# Side-chain swaps in a nanobody against a LuxR-type helix-turn-helix protein

The starting design was a 118-residue nanobody with no reliably predicted position on its target, a bacterial HTH luxR-type domain-containing protein. All structures and binding outcomes here were computed rather than measured.

Target sequence: MDKLKNLKLNESQLDHVNVIENHLKEIISPFLQNLTTKHFDLTPREIQIATLIKEGKTTKEITEYLNISATAVDFHRKNIRSKLGIKNEKTNLRSLLLSMST

Starting nanobody: QVQLVQSGGGLVQAGGSLRLSCAASVRGFIIDLMGWYRQAPGKQRELVADIINGVIPTYADSGKGRFTISRDNAKNTVYLQMNRLKPEDTAVYYCHALDDNLPEGEAWGQGTQVTVSS

Structure prediction before any mutation:
């Protein structure tokens, strides 16, 4: 959104861009803002996979959507857990990710 | 910055063998997951085999019993030995590496053509 504001816009156009930006922030939700602004150092692929996990996708569904192996998905899940600071193997990753949605 | 340099492809007759190699240009660590994927024309990329350092390899059904994945950790190099090749194995083969120490967490090779003629 910030790149759209670099255009030479009149006041009415800028107001529309600001309204759209604010609506996108509400749609994008605290989840994505928490993942990107809290310095977890998630890669773009890890953010993508975290989003799918939060949505309730299984490993099989994630492999089909991303065309990567289940081994690679499991590796990304372990890295996401590590970067989010999850030390307890019993902590449910999806539950933690859902808690970031509020 | 990280390059996966692939070699070993080419044209082979059905029933033949090829060995693919993929060397990662990294220093100071051993890559956790390395693997091979393939993509035939008009099809989605699919897993062939992968291997985590120190773990028994995983194979897709299409090459099970004919293909063997191995790795040389000192060189961060992964190999795919392909035996009893079939025309259905014709594809571009891609090397994949996954490790948190890689700049974006993963890297892909440029692809190498394998063509199996009947």
């Amino acid at each position: 959104m910030d790149k759209l504001k670099n255009l030479k816009l009149n006041e009415s156009q800028l107001d529309h861009v600001n309204v759209i930006e604010n609506h996108l922030k509400e749609i994008i939700s605290p989840f994505l803002q928490n993942l990107t602004t809290k310095h977890f150092d998630l890669t773009p692929r890890e953010i993508q996979i975290a989003t799918l996990i939060k949505e309730g996708k299984t490993t099989k569904e994630i492999t089909e959507y991303l065309n990567i192996s289940a081994t690679a998905v499991d590796f990304h899940r372990k890295n996401i857990r590590s970067k989010l600071g999850i030390k307890n193997e019993k902590t449910n990753l999806r539950s933690l990710l859902l808690s970031m949605s509020t | 910055q990280v390059q996966l340099v692939q070699s070993g492809g080419g044209l082979v007759q059905a029933g033949g063998s090829l060995r693919l190699s993929c060397a990662a240009s990294v220093r100071g660590f051993i890559i956790d997951l390395m693997g091979w994927y393939r993509q035939a024309p008009g099809k989605q990329r699919e897993l062939v085999a992968d291997i985590i350092n120190g773990v028994i390899p995983t194979y897709a059904d299409s090459g099970k019993g004919r293909f063997t994945i191995s790795r040389d950790n000192a060189k961060n190099t992964v190999y795919l030995q392909m035996n009893r090749l079939k025309p259905e194995d014709t594809a571009v083969y891609y090397c994949h590496a996954l490790d948190d120490n890689l700049p974006e967490g993963e890297a892909w090779g440029q692809g190498t053509q394998v063509t199996v003629s009947s």

Residues are numbered sequentially along each chain, not by an antibody scheme. Target residues are labelled as such, and all others belong to the binder.

## 1. L98Y

The first variant put tyrosine in place of CDR3 residue L98, whose partners were unknown. Relative to the start, L98Y seemed to disfavor predicted complex formation. No dependable pose emerged to explain why.

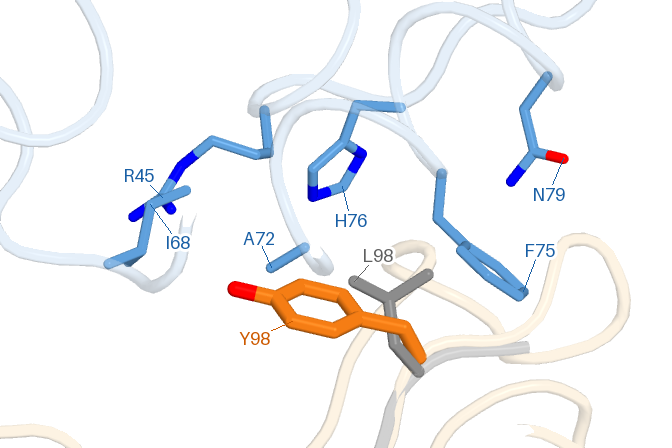
L98Y with target R45, F75 and H76, showing the old side chain in gray, the new one in orange and target residues in blue. Throughout, dashed lines are the polar contacts of just the one model drawn; the text follows the consensus of the predictions, so the two can differ.

## 2. D50S and L98Q

These swaps removed a CDR2 charge and made position 98 polar, neither site having assignable contacts. With both, predicted engagement was impaired. The binder's placement stayed uncertain.

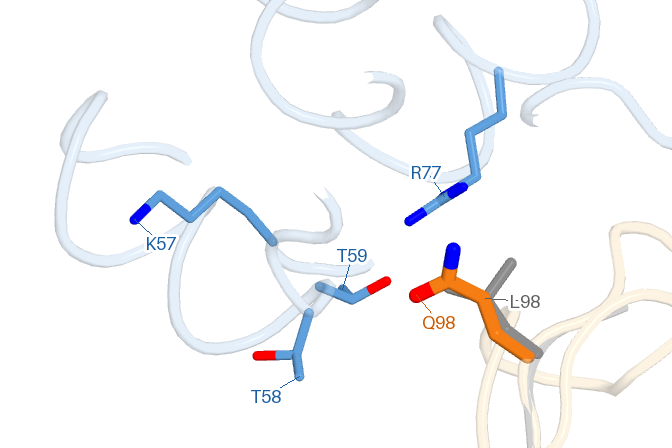
L98Q with target K57, T58, T59 and R77, the old binder laid onto the new pose.

## 3. H96V and D100L

Two polar CDR3 residues with undefined partners became hydrophobic. For this pair, the model expected binding to fall. The added nonpolar surface produced no settled pose.

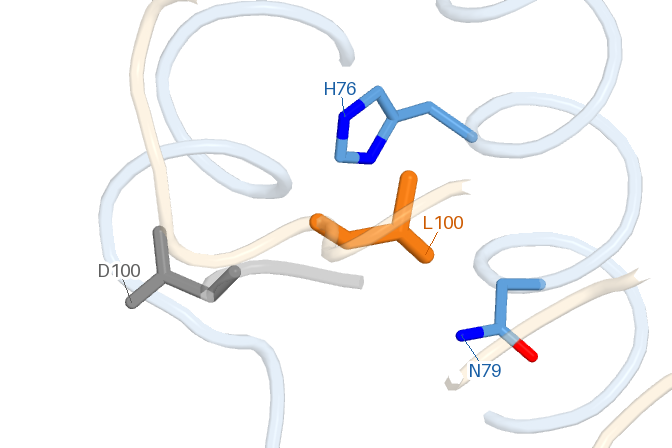
D100L with target H76 and N79, the old binder laid onto the new pose.

## 4. D99L and E106Y

Two CDR3 acids, also without known contacts, gave way to larger neutral residues. The swaps appeared to disfavor the modelled complex, and its geometry remained unresolved.

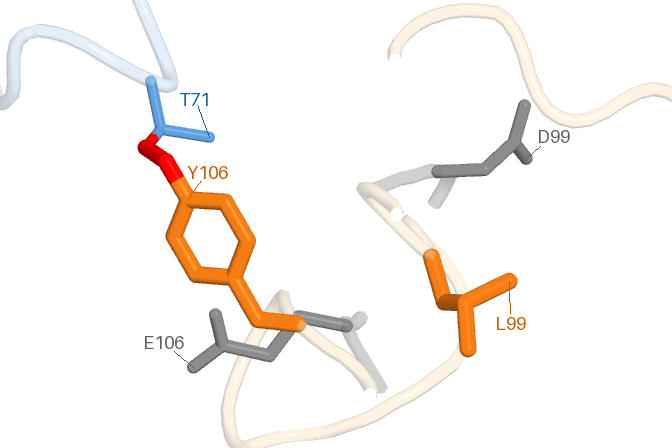
D99L and E106Y with target T71, the old binder laid onto the new pose.

## 5. L33E and L98Y

Tyrosine at 98 was paired with an acid at CDR1 position 33, where contacts were likewise unknown. Engagement was predicted to be impaired. No reliable structure suggested a cause.

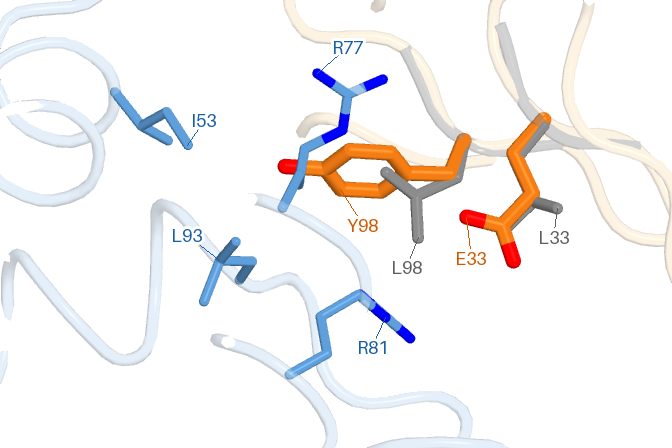
L33E and L98Y with target I53, R77, R81 and L93, the old binder laid onto the new pose.

## 6. L98D and D99F

In the still unplaced CDR3, this variant reversed the order of a hydrophobic and an acidic side chain. The model expected binding to fall, again without a clear pose. The start remained the best design so far.

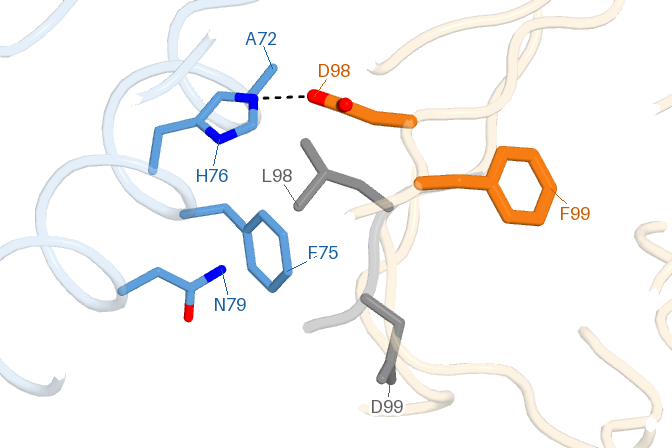
L98D and D99F with target A72, F75, H76 and N79.

## 7. T58S and D100S

Serine replaced T58 in CDR2 and D100 in CDR3, neither of which had established partners. Relative to the start, the pair seemed to favor predicted complex formation, and both swaps were carried forward.

The binder now had a defined pose, in which S100 grazed target N79 and S58 made no consistent contact. Removing an acid near target E46 may have relieved repulsion, although neither swap was tested alone.

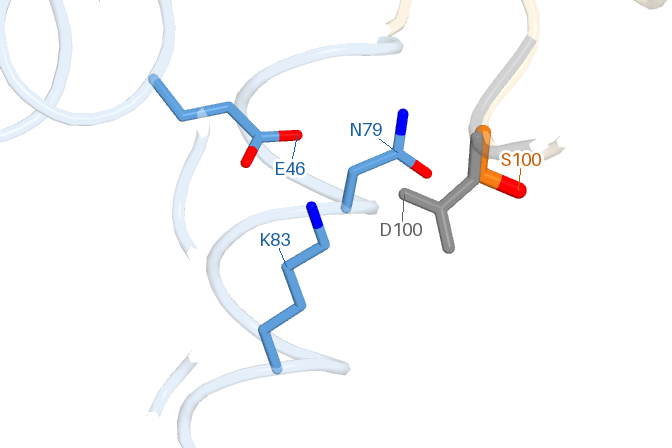
D100S with target E46, N79 and K83.

## 8. I52L and E106R

I52 in CDR2 had rested against target T71 and F75, while E106 had formed a salt bridge with target R45. With leucine and arginine in their places, predicted engagement was severely impaired.

The defined pose was lost. Arginine would plausibly repel target R45, but the altered branching at 52 could also have been responsible.

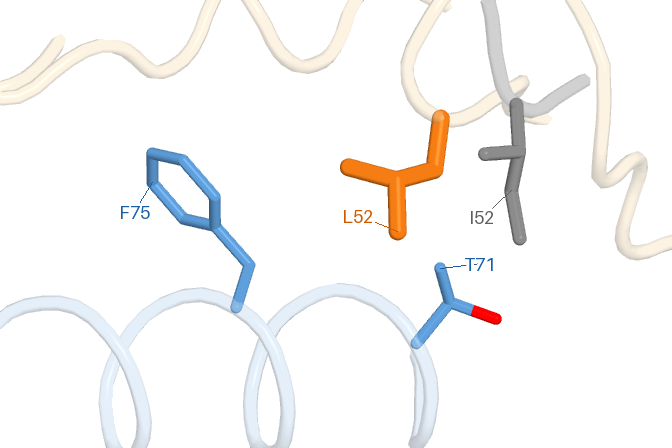
I52L with target T71 and F75.

## 9. I52S

The same isoleucine, lying against target T71 and F75, was shortened to serine. The model expected binding to hold roughly level, and the swap was not kept.

S52 had no steady partner. Hydrogen bonds from Y37 and binder R45 to the target backbone disappeared, as did the E106 salt bridge. Meanwhile, L47 gained a backbone hydrogen bond with target N67 and packing against target I68, which may have compensated.

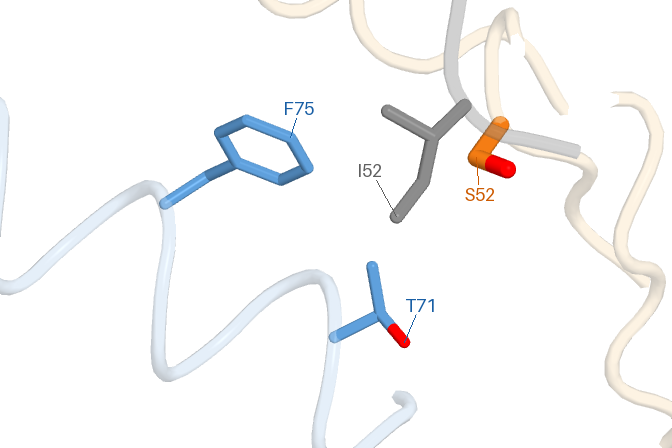
I52S with target T71 and F75.

## 10. E104Y

Tyrosine replaced CDR3 residue E104, which had only brushed target T43 and P44. Relative to the best design so far, this seemed to disfavor the modelled complex. The pose became uncertain, a result that such light contacts did not explain.

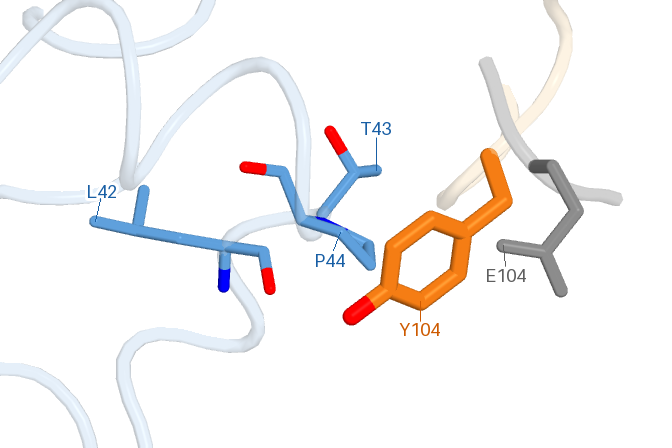
E104Y with target L42, T43 and P44, the variant laid onto the earlier pose.

## 11. L33Q and E106K

L33 had packed against target T71, A72 and F75, and E106 had paired with target R45. With glutamine and lysine substituted, predicted engagement was greatly impaired.

No reliable pose remained. A polar amide on a largely nonpolar patch, a positive charge facing arginine, or both could account for the loss.

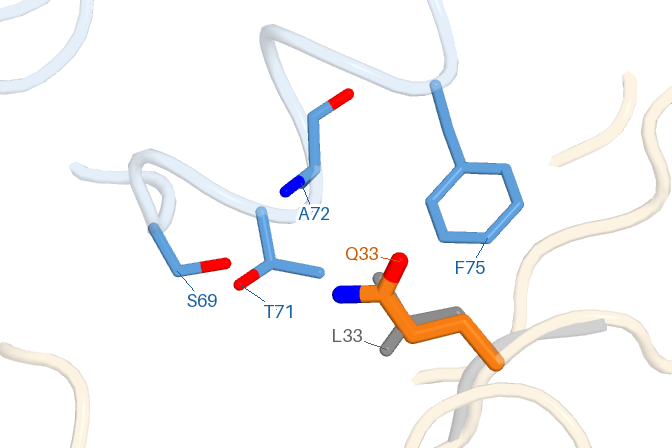
L33Q with target T71, A72 and F75, the variant laid onto the earlier pose.

## 12. D32E and E106D

D32 in CDR1, which had touched target F75, was lengthened by one methylene, and E106, the partner of target R45, was shortened by one. The model expected binding to rise sharply, and both swaps were kept.

E32 still touched target F75, and added a salt bridge to target K78 and a hydrogen bond to target N79. D106 retained the bridge to target R45 and also packed against it. New hydrogen bonds joined S100 to target E46, and the E104 backbone to target T43 and R45. With charge unchanged, better-matched reach was the likely reason, though the two contributions could not be separated.

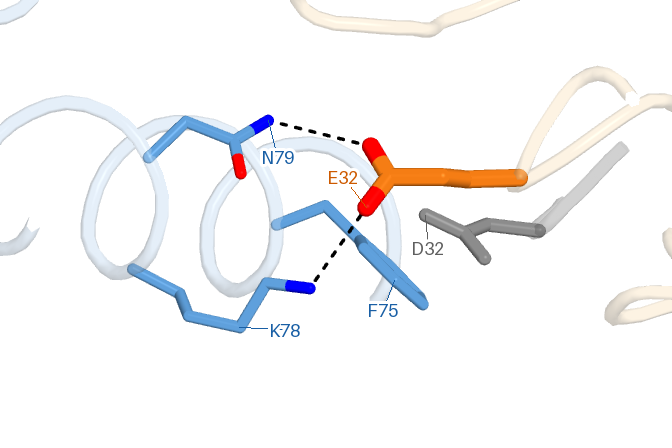
D32E with target F75, K78 and N79.

## 13. L33V and D50E

This variant shortened L33, which had covered target T71, A72 and F75, and lengthened D50, which had hydrogen-bonded to target S69. Relative to the best design so far, it seemed to disfavor predicted complex formation.

E50 bonded to target S69 and T71, but V33 reached only target T71. E32, I52 and L98 lost contacts with target N79, F75 and H76, respectively. Looser packing along this helix may have outweighed the added bond.

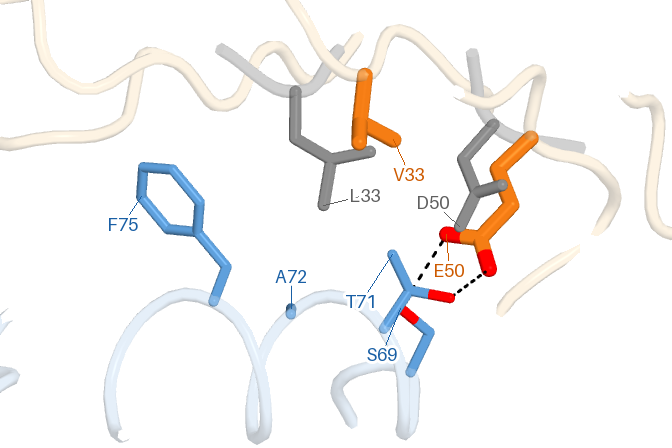
L33V and D50E with target S69, T71, A72 and F75.

## 14. L33M and S100H

Methionine replaced L33 on the same patch, and histidine replaced S100, which had bonded to target E46 and leaned on target N79. Predicted engagement was strongly impaired.

M33 kept target T71 and A72 but missed target F75, and H100 made only glancing contacts. E32 lost both polar links, and I52 also left target F75. Histidine may have been too bulky, or methionine a poorer fit.

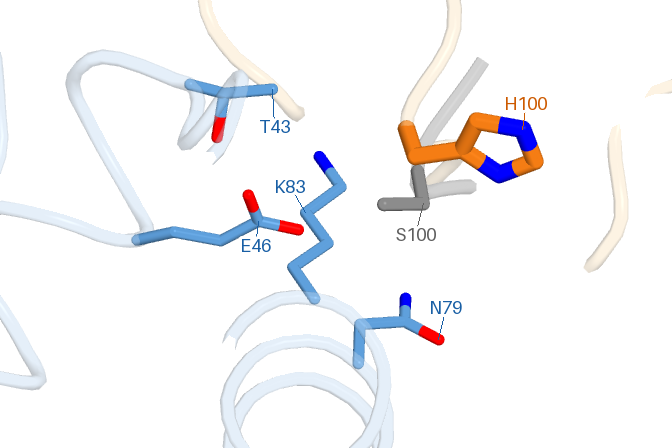
S100H with target T43, E46, N79 and K83.

## 15. I52L

Leucine alone now replaced I52, which had still contacted target T71 and F75. The model expected binding to fall steeply.

The binder could no longer be placed reliably. Since serine had been tolerated in an earlier background, the likelier problem was leucine's branching, rather than a strict need for isoleucine's contacts.

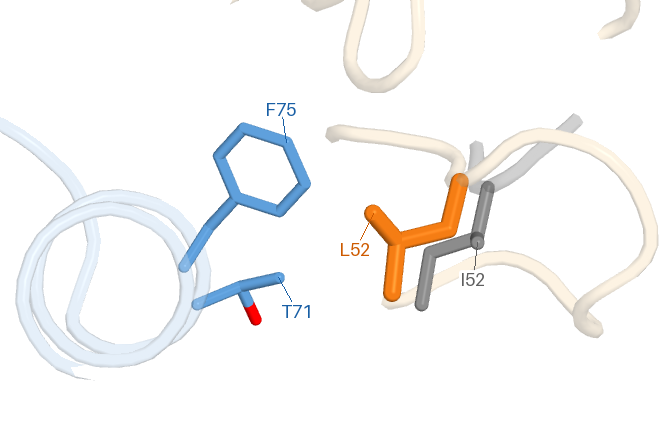
I52L with target T71 and F75.

## 16. D50L and G105N

D50 had bonded to target S69, while G105 in CDR3 had skimmed target T43, R45 and H76. Swapping in leucine and asparagine appeared to disfavor the modelled complex heavily.

No clear pose survived. Leucine's side chain cannot hydrogen-bond, and asparagine may have crowded the loop, so either could have contributed.

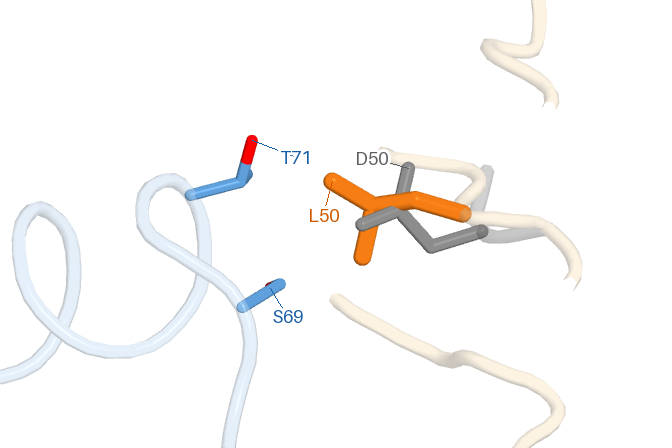
D50L with target S69 and T71, the variant laid onto the earlier pose.

## 17. L98Y

Tyrosine again replaced L98, which in the best design so far lay against target A72, F75 and H76. Predicted engagement was enhanced, and the swap was kept.

Y98 hydrogen-bonded to target T43 and E46, and packed against these and target R45, F75 and H76. The pose shifted, bringing framework residues Y37 and R45 to target N67, and L47 to target I68. E32 lost its polar links, and L33 left target T71. The same swap had fared worse in variant 1, suggesting that tyrosine helped only once the intervening swaps had positioned the loop.

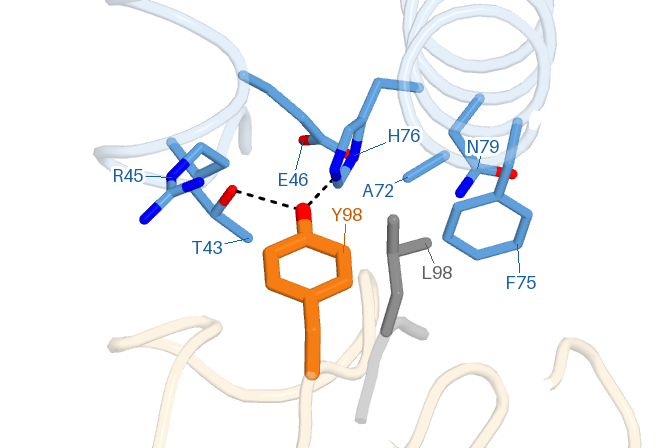
L98Y with target T43, R45, E46, F75 and H76.

## The final design and what the target favors

The best design overall combined D32E, T58S, L98Y, D100S and E106D. It had a confidently modelled interface and was predicted to bind far better than the start.

Final nanobody: QVQLVQSGGGLVQAGGSLRLSCAASVRGFIIELMGWYRQAPGKQRELVADIINGVIPSYADSGKGRFTISRDNAKNTVYLQMNRLKPEDTAVYYCHAYDSNLPEGDAWGQGTQVTVSS

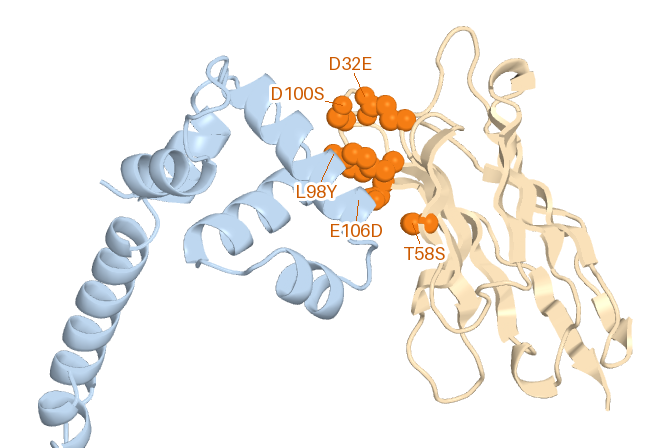
The final complex, with the target in pale blue, the binder in pale orange and side chains that differ from the start as orange spheres.

The predictions favored tyrosine at 98, alongside the other retained swaps, to span target T43 and E46 on one side and target F75 and H76 on the other. Around it, they favored a short acid at 106 facing target R45, a small serine at 100 near target N79 and K83, and glutamate at 32 against target F75. I52 covered target T71 and F75, D50 bonded to target S69, and framework residues Y37, R45 and L47 held the target's N67–S69 loop.

The clearest swaps to avoid were I52L and E104Y, each disfavored alone. The predictions also went against a positive charge at 106, bulky residues at 100, and replacements of L33, D50 or G105, although that evidence came only from paired swaps.